The starting design is an 81-residue minibinder that lays two helices across a largely helical face of its target, a TIGR02391 family protein.

Target sequence: MNWEELHPKVRQLAEERFNNNFYADAISMTLREVNSIVKAEILRLTGTEYDGINLMRQAFGFQYNNGNLERNARILFVPDLTTESRRNIQDGYRNIFVGAMSAIRNPKAHENMNPDESKTRHLLQLSSLLFIKLEEAGLQIPVE

Starting binder: GEDDEVFLKGARALLERLREAEDALSEELEEIERRFDDDEDGPEEVEEEMRENAEERRELQEAIREIQRAIELFEALAREQ

Predicted structure:
Amino acid sequence: MNWEELHPKVRQLAEERFNNNFYADAISMTLREVNSIVKAEILRLTGTEYDGINLMRQAFGFQYNNGNLERNARILFVPDLTTESRRNIQDGYRNIFVGAMSAIRNPKAHENMNPDESKTRHLLQLSSLLFIKLEEAGLQIPVE
Amino acid sequence: GEDDEVFLKGARALLERLREAEDALSEELEEIERRFDDDEDGPEEVEEEMRENAEERRELQEAIREIQRAIELFEALAREQ
């Protein structure tokens, strides 16, 4: 694993776990931190505490009907939602954040099937991308 | 770009992990049914375990659909390049 190429928050949470072959824990710890960071920002923006799957839908979801943006996303990964390509990018990230939160809530995804090293590398690289996208969207990612 | 490749590889790895969990739930259901058929567990225990298994399966299936949709969107974006 080339930790210097990943977001420093991933290294902070996952390097020791990964080096000790605690792959499921490494993945879970990074995704739980993603949840915490988004939760804090949505609480700041709305005064409401959401969690997990519902949190990600509240944070990144939008509603576009018949050429009209009826509900904007609260956290955007694109400059605006005026094009189909921008809407697809936003929706793709929304779907991956929702799917990732589902993975850490389901005990079978966490307990019974430890991913191999290669899949763990891909999932930690994904987690790194998610932290990077959150920073680009203006969220604070504290690192010790 | 490179972000799209990281996204797709990660999404596929996540999808595989969730499908492995779904397979584990199927194996669990078979074991619950075997214990009931063999009179090892009472009917109240079996009903609760089957209900929990079904709810976990529904959650996994929804997560699988979300990730598949994310993959489709990013693959479509890659084709537009």
């Amino acid at each position: 694993m080339n930790w210097e190429e990943l977001h420093p928050k991933v290294r902070q949470l996952a390097e020791e776990r990964f080096n000790n072959n605690f792959y499921a824990d490494a993945i879970s710890m990074t995704l739980r931190e993603v949840n915490s960071i988004v939760k804090a920002e949505i609480l700041r923006l709305t005064g409401t505490e959401y969690d997990g799957i519902n949190l990600m839908r509240q944070a990144f979801g939008f509603q576009y009907n018949n050429g009209n943006l009826e509900r904007n996303a609260r956290i955007l990964f694109v400059p605006d939602l005026t094009t189909e390509s921008r809407r697809n990018i936003q929706d793709g990230y929304r779907n991956i954040f929702v799917g990732a939160m589902s993975a850490i809530r389901n005990p079978k995804a966490h307990e019974n099937m430890n991913p191999d090293e290669s899949k763990t590398r891909h999932l930690l690289q994904l987690s790194s991308l998610l932290f990077i996208k959150l920073e680009e969207a203006g969220l604070q990612i504290p690192v010790e | 770009g490179e972000d799209d490749e990281v996204f797709l590889k990660g999404a596929r790895a996540l999808l595989e992990r969730l499908r492995e969990a779904e397979d584990a739930l199927s194996e669990e259901l078979e074991e619950i049914e075997r214990r009931f058929d063999d009179d090892e567990d009472g009917p109240e225990e079996v009903e609760e375990e089957m209900r929990e298994n079904a709810e976990e399966r529904r959650e996994l299936q929804e997560a699988i659909r979300e990730i598949q949709r994310a993959i489709e969107l990013f693959e479509a974006l890659a084709r537009e390049q």

On the binder's first helix, F7 and L14 meet a nonpolar stretch that includes target Y93, I96, A100 and L129, while E16 and E28 pair with target K119 and K108. On the second, I67, A70 and F74 cover target G92, G99 and their neighbours. All structures here are predicted, and every verdict on binding is computed from them, not measured. Each trial alters the reference, meaning the best design so far.

Trial 1 makes L73F/F74G on the second helix, where L73 rests against target N88 and D91, and F74 against target I89, G92 and Y93. The short version: predicted binding is far worse. The variant cannot be placed reliably, so its contacts are unknown. Glycine plausibly leaves a gap and loosens the helix, though the added bulk at 73 may share the blame.

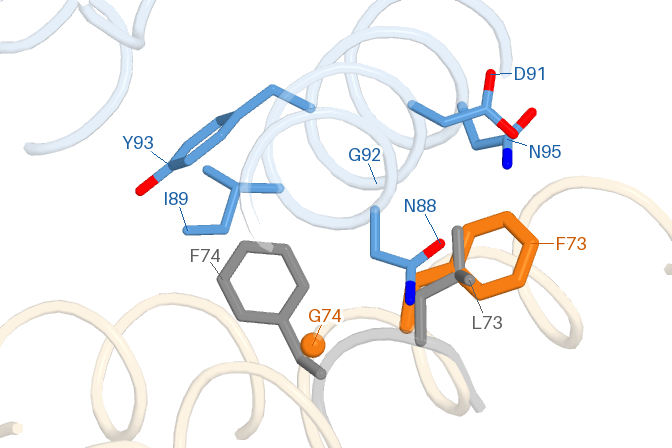
L73F/F74G, overlaid on the reference pose near target I89, G92 and Y93, with old side chains gray, new ones orange and target residues blue. Only one of the repeated predictions is pictured each time, with dashes for its possible hydrogen bonds; the text goes by what most predictions agree on, which may be fewer bonds.

Trial 2 makes R69T, replacing a second-helix arginine that lies against target N95. Under this change, modelled affinity goes down. The binder adopts another pose, in which T69 has no stable partner. A short, β-branched side chain may suit this helical position poorly.

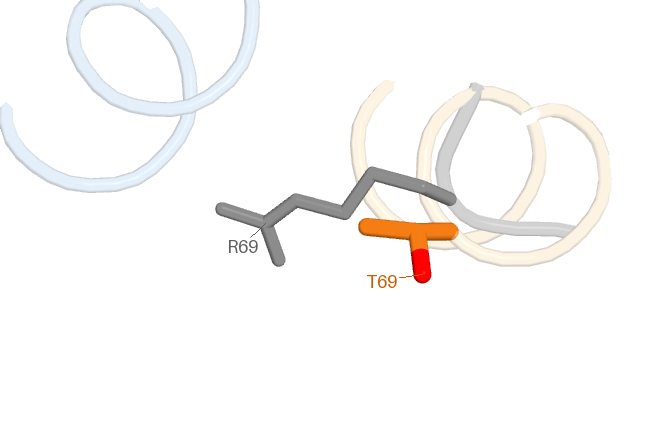
R69T, with the reference overlaid on the variant's pose and no target residue near enough to draw.

Trial 3 makes E20F on the first helix, where the glutamate touches M113 in a target loop. With it introduced, the predicted verdict is impaired binding. The pose shifts and F20 finds no lasting contact, suggesting that the ring cannot simply take the glutamate's place beside the loop.

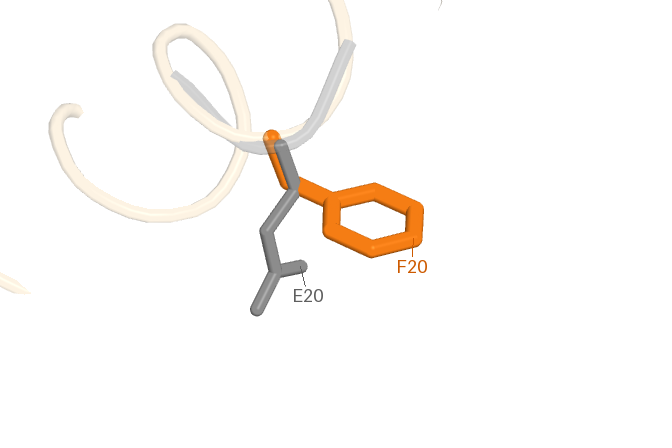
E20F, with the reference overlaid on the variant's pose and no target residue in range.

Trial 4, E20V/E28Q, replaces the same glutamate and the one that forms a salt bridge with target K108. Set against the reference, this variant is expected to bind more weakly. It also sits differently, with neither new residue steadily engaged. Removing acids near the target's lysines could be the cause, but the two changes cannot be separated.

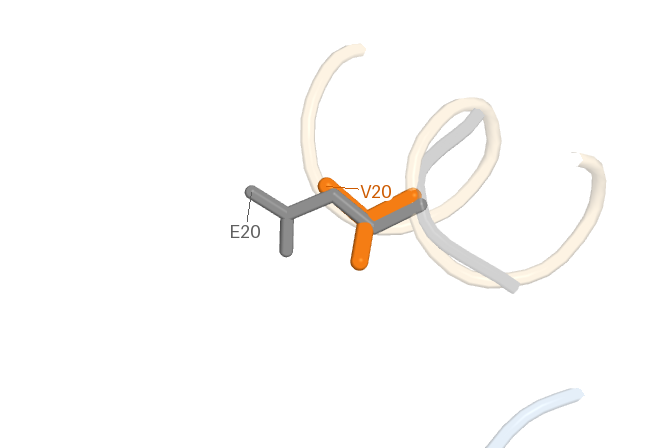
E20V, with the reference overlaid on the variant's pose and no target residue close enough to show.

Trial 5 makes A13R/E80D. A13 on the first helix nestles against target K119 and L123, while E80 has no regular partner. The affinity prediction is a large decline from the reference. R13 keeps both neighbours and hydrogen-bonds to target H122, but binder R17 loses its hydrogen bonds to the backbone of target A109 and M113, and binder E20 leaves M113. The long arginine probably disturbs the fit farther along the helix.

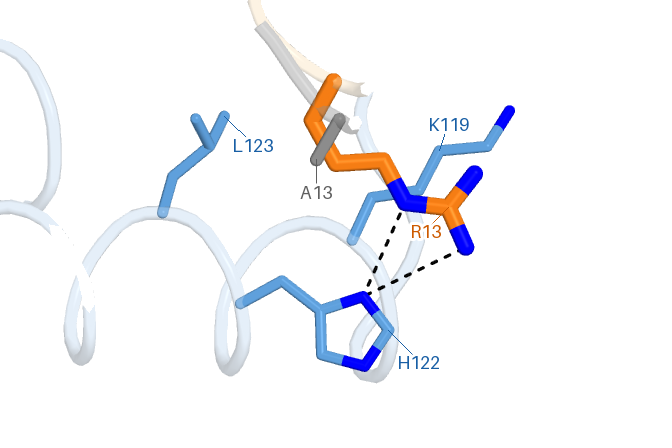
A13R beside target K119, H122 and L123.

Trial 6 makes R69H, again at the arginine next to target N95. In short, predicted binding is about the same. H69 only grazes N95, and binder E66 loses touch with target V98. Arginine itself seems dispensable here.

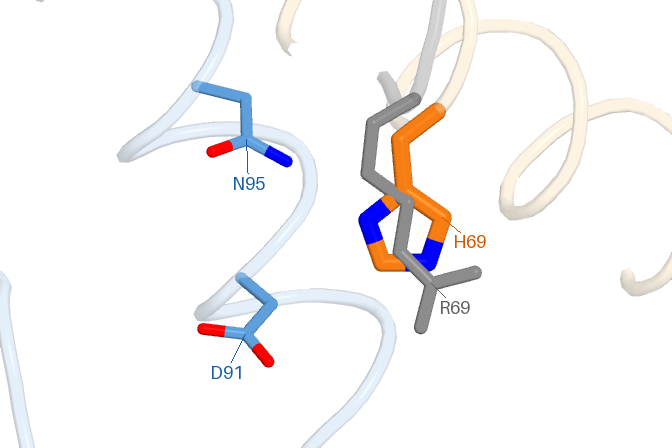
R69H beside target D91 and N95.

Trial 7 makes L73M at the leucine facing target N88 and D91. Under this change, computed affinity falls sharply. M73 touches the same residues, while distant binder R17 loses its hydrogen bond to target M113. The contacts do not explain so large a drop.

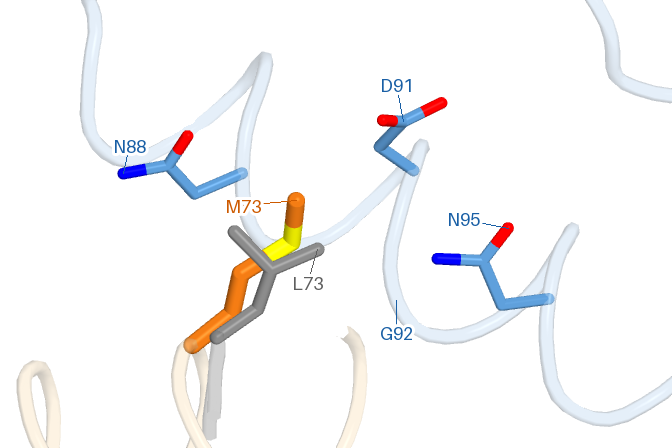
L73M beside target N88, D91, G92 and N95.

Trial 8 makes R17L/A21M on the first helix. R17 hydrogen-bonds to the backbone of target A109 and M113 and touches P115, while A21 meets target K108 and A109. With both introduced, the predicted verdict is improved binding, and this variant becomes the reference. L17 lies against target M113 and P115, and M21 reaches A103, A109 and M113. Binder A24 and E28 gain target N112 and binder E56 gains N106, while binder E20, L25 and L60 lose contacts. Covering this nonpolar patch apparently outweighs the lost hydrogen bonds, although neither change can be credited alone.

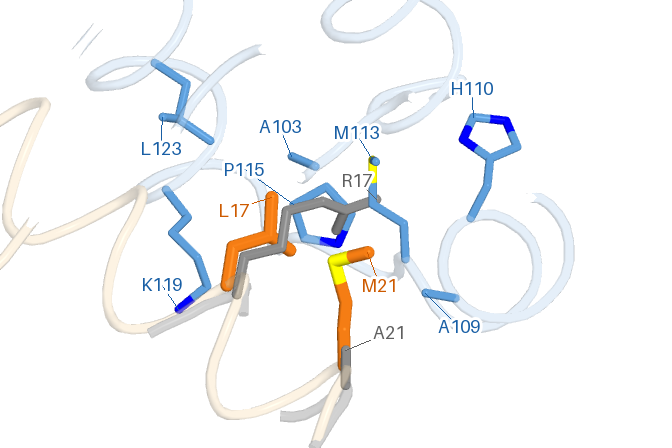
R17L/A21M among target A103, A109, M113 and P115.

Trial 9 adds L25T/E66A. L25 on the first helix brushes target N112, and E66 on the second forms a salt bridge with target R57 and touches N95 and V98. Set against the new reference, the variant is predicted to be an equivalent binder and is not kept. T25 hydrogen-bonds to N112, A66 retains N95 and V98, and binder E56 and E62 pick up target A109 and I53, respectively. These gains may offset the missing salt bridge, or the bridge may contribute little.

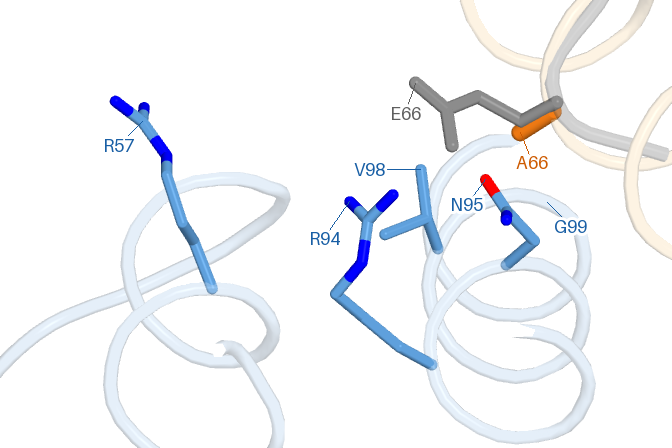
E66A beside target R57, N95 and V98.

Trial 10 makes F7L, replacing a first-helix ring that contacts target G92, Y93, I96 and L129. The short version: no real change in binding is expected. L7 holds only Y93 and L129, and binder E28 and E56 let go of target N112 and N106. A smaller hydrophobic side chain seems sufficient, but the reference keeps F7.

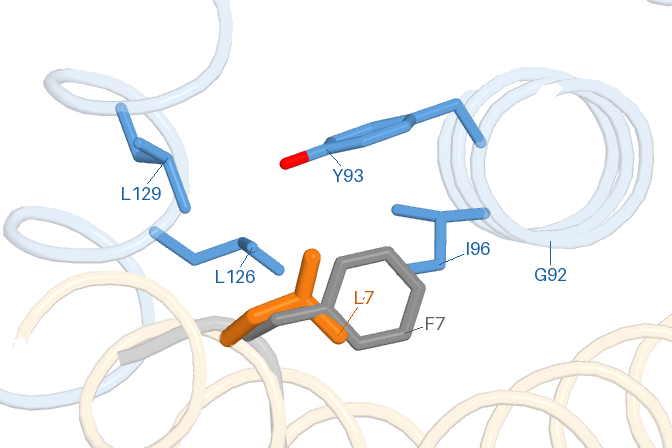
F7L beside target G92, Y93, I96 and L129.

Trial 11 makes A11D/R69L, one change on each helix. A11 lightly touches target I96 and L126, as R69 does target D91 and N95. Under this pair, modelled affinity drops steeply. The binder changes pose, and neither new residue keeps a partner. An acid facing hydrophobic residues is a likely cause, since burying a charge is costly, but R69L is never tested alone.

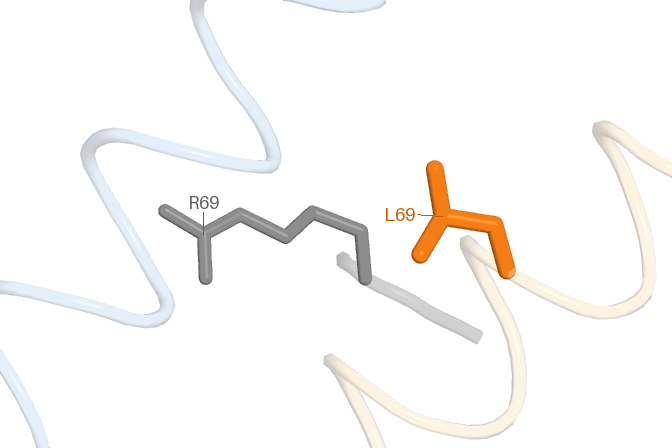
R69L, with the reference overlaid on the variant's pose and no target residue near enough to draw.

Trial 12 makes A63V on the second helix, where alanine only just reaches target G99 and S102. With valine introduced, the computed verdict is better binding, and the change joins R17L/A21M in the reference. V63 sits against target V98 and S102. Binder L14 gains target G99, L18 gains S102, and E62 forms a salt bridge with R57, while binder A13, L17 and M21 lose target K119, P115 and M113, respectively. The extra methyl groups probably fill spare room and let both helices settle on the middle of the site.

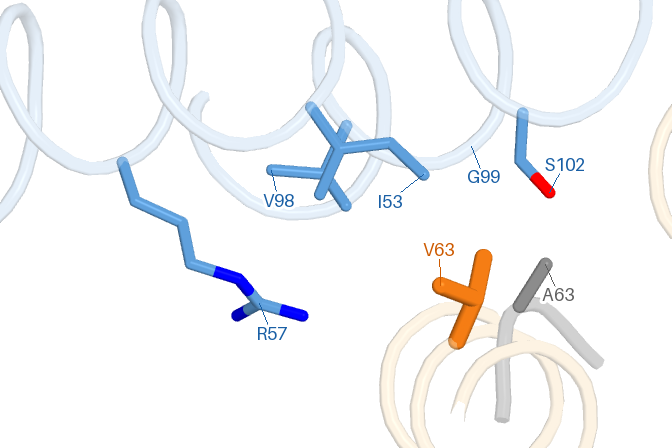
A63V beside target V98, G99 and S102.

Trial 13 makes F7L on this reference, where F7 still meets target G92, Y93, I96 and L129. The variant is predicted to bind about as well as the reference and is set aside. Leucine again keeps Y93 and L129, while binder E62 loses its salt bridge and binder F74 loses target I89. As before, the full reach of the ring appears unnecessary.

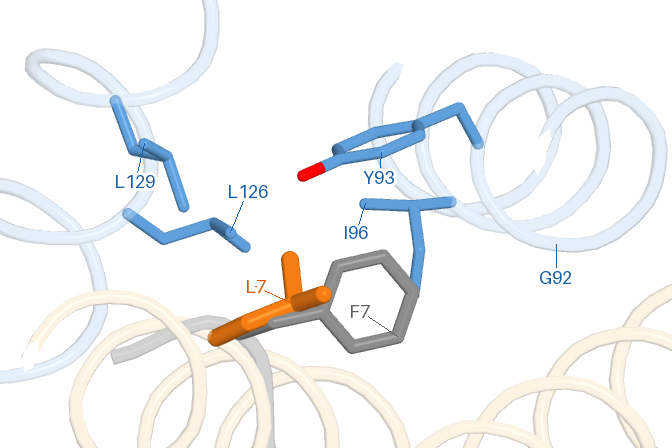
F7L among target G92, Y93, I96, L126 and L129.

Trial 14 makes D3E/Q81S near the binder's two ends. D3 touches target L129, and Q81 has no consistent contact. The affinity prediction shows no real departure from the reference. E3 keeps L129 and adds a hydrogen bond to target Y93 and a salt bridge with K133, but also approaches the target's E136. S81 stays free, and binder E62 loses its bridge. Repulsion and that loss may cancel the gains.

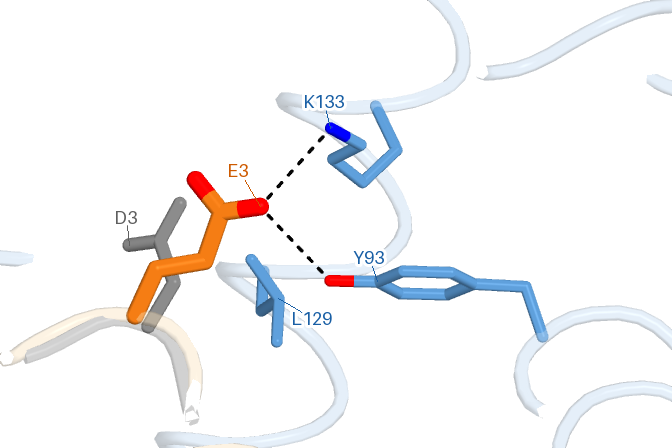
D3E beside target Y93, L129 and K133.

Trial 15 makes E56D, shortening a second-helix acid that skims target R105. In short, expected binding is unchanged. D56 forms a salt bridge with R105, but such a pair may earn little more than it costs to draw both charges out of water.

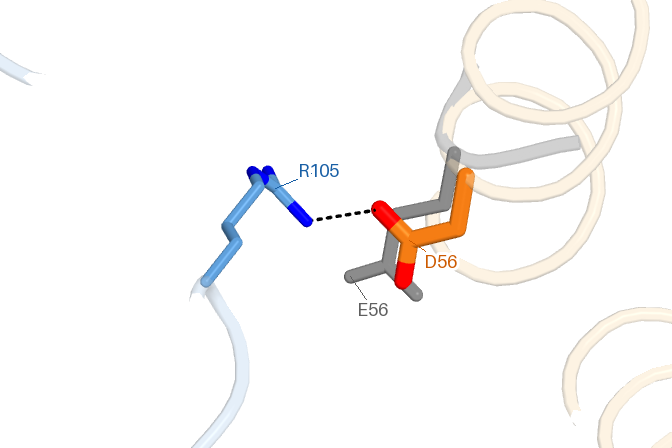
E56D beside target R105.

Trial 16 makes G10H on the first helix, where glycine makes glancing contact with target H122, L123 and L126. Under this change, predicted affinity goes far down. H10 presses against target Q125, L126 and L129, while binder D3 loses L129 and binder V6 loses both Q125 and L129. Binder L14 and I67 gain target L126 and N95, to no apparent benefit. The ring probably props the start of the helix away from the target.

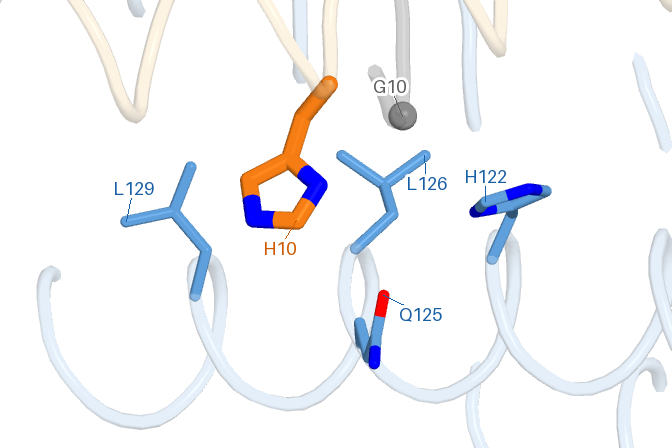
G10H beside target H122, Q125, L126 and L129.

Trial 17 makes R69K, at an arginine now only in light contact with target N95. With lysine introduced, the predicted verdict is no change in binding. K69 brushes N95 in the same way, and binder E28 gains contact with target K108. Like histidine, lysine seems an adequate polar substitute at this marginal position.

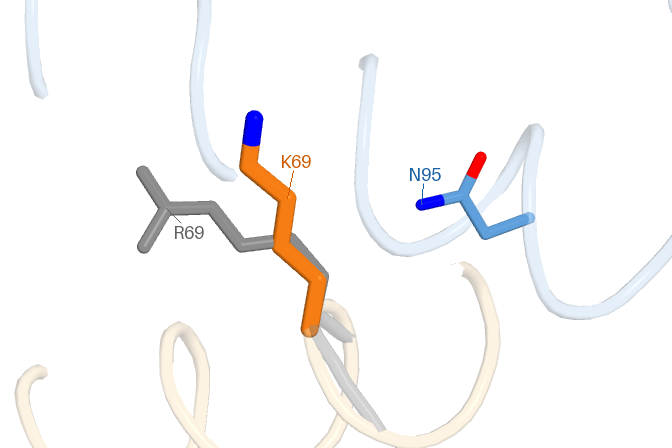
R69K beside target N95.

The best design carries R17L/A21M/A63V. It is predicted to bind better than the starting design, and its interface is modelled with confidence.

Final binder: GEDDEVFLKGARALLELLREMEDALSEELEEIERRFDDDEDGPEEVEEEMRENAEERRELQEVIREIQRAIELFEALAREQ

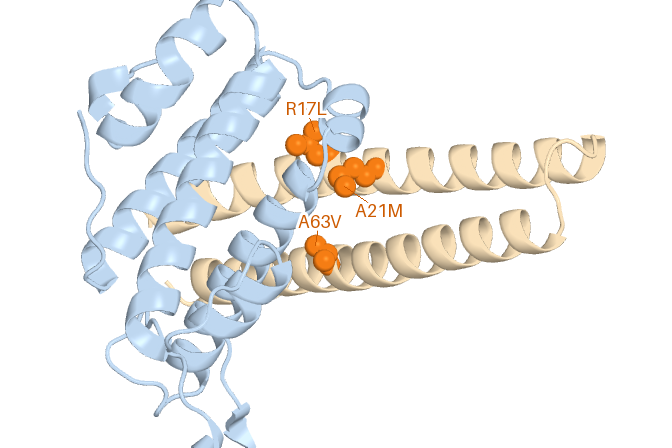
The final complex, with the target pale blue, the binder pale orange and the R17L/A21M/A63V side chains as orange spheres.

The predictions favor a binder that covers the target's nonpolar stretch, from I89 to M113 and on to L129, with closely fitted hydrophobic side chains. Binder positions 7, 14, 17, 18 and 21 carry this surface on the first helix, and 63, 67, 70, 73 and 74 on the second. The preferred choices are leucine at 17 together with methionine at 21, valine at 63, leucine at 73, phenylalanine or leucine at 7, and probably the original ring at 74. Around this core, binder acids meet target R57, R105, K108 and K119, though variants with new salt bridges at 3 or 56 bring no predicted gain. Glutamate at 20 looks worth keeping, and 69 accepts arginine, lysine or histidine. The predictions argue against bulk at 10, threonine at 69 and methionine at 73 and, less certainly because they come in paired changes, against arginine at 13, an acid at 11 and glycine at 74.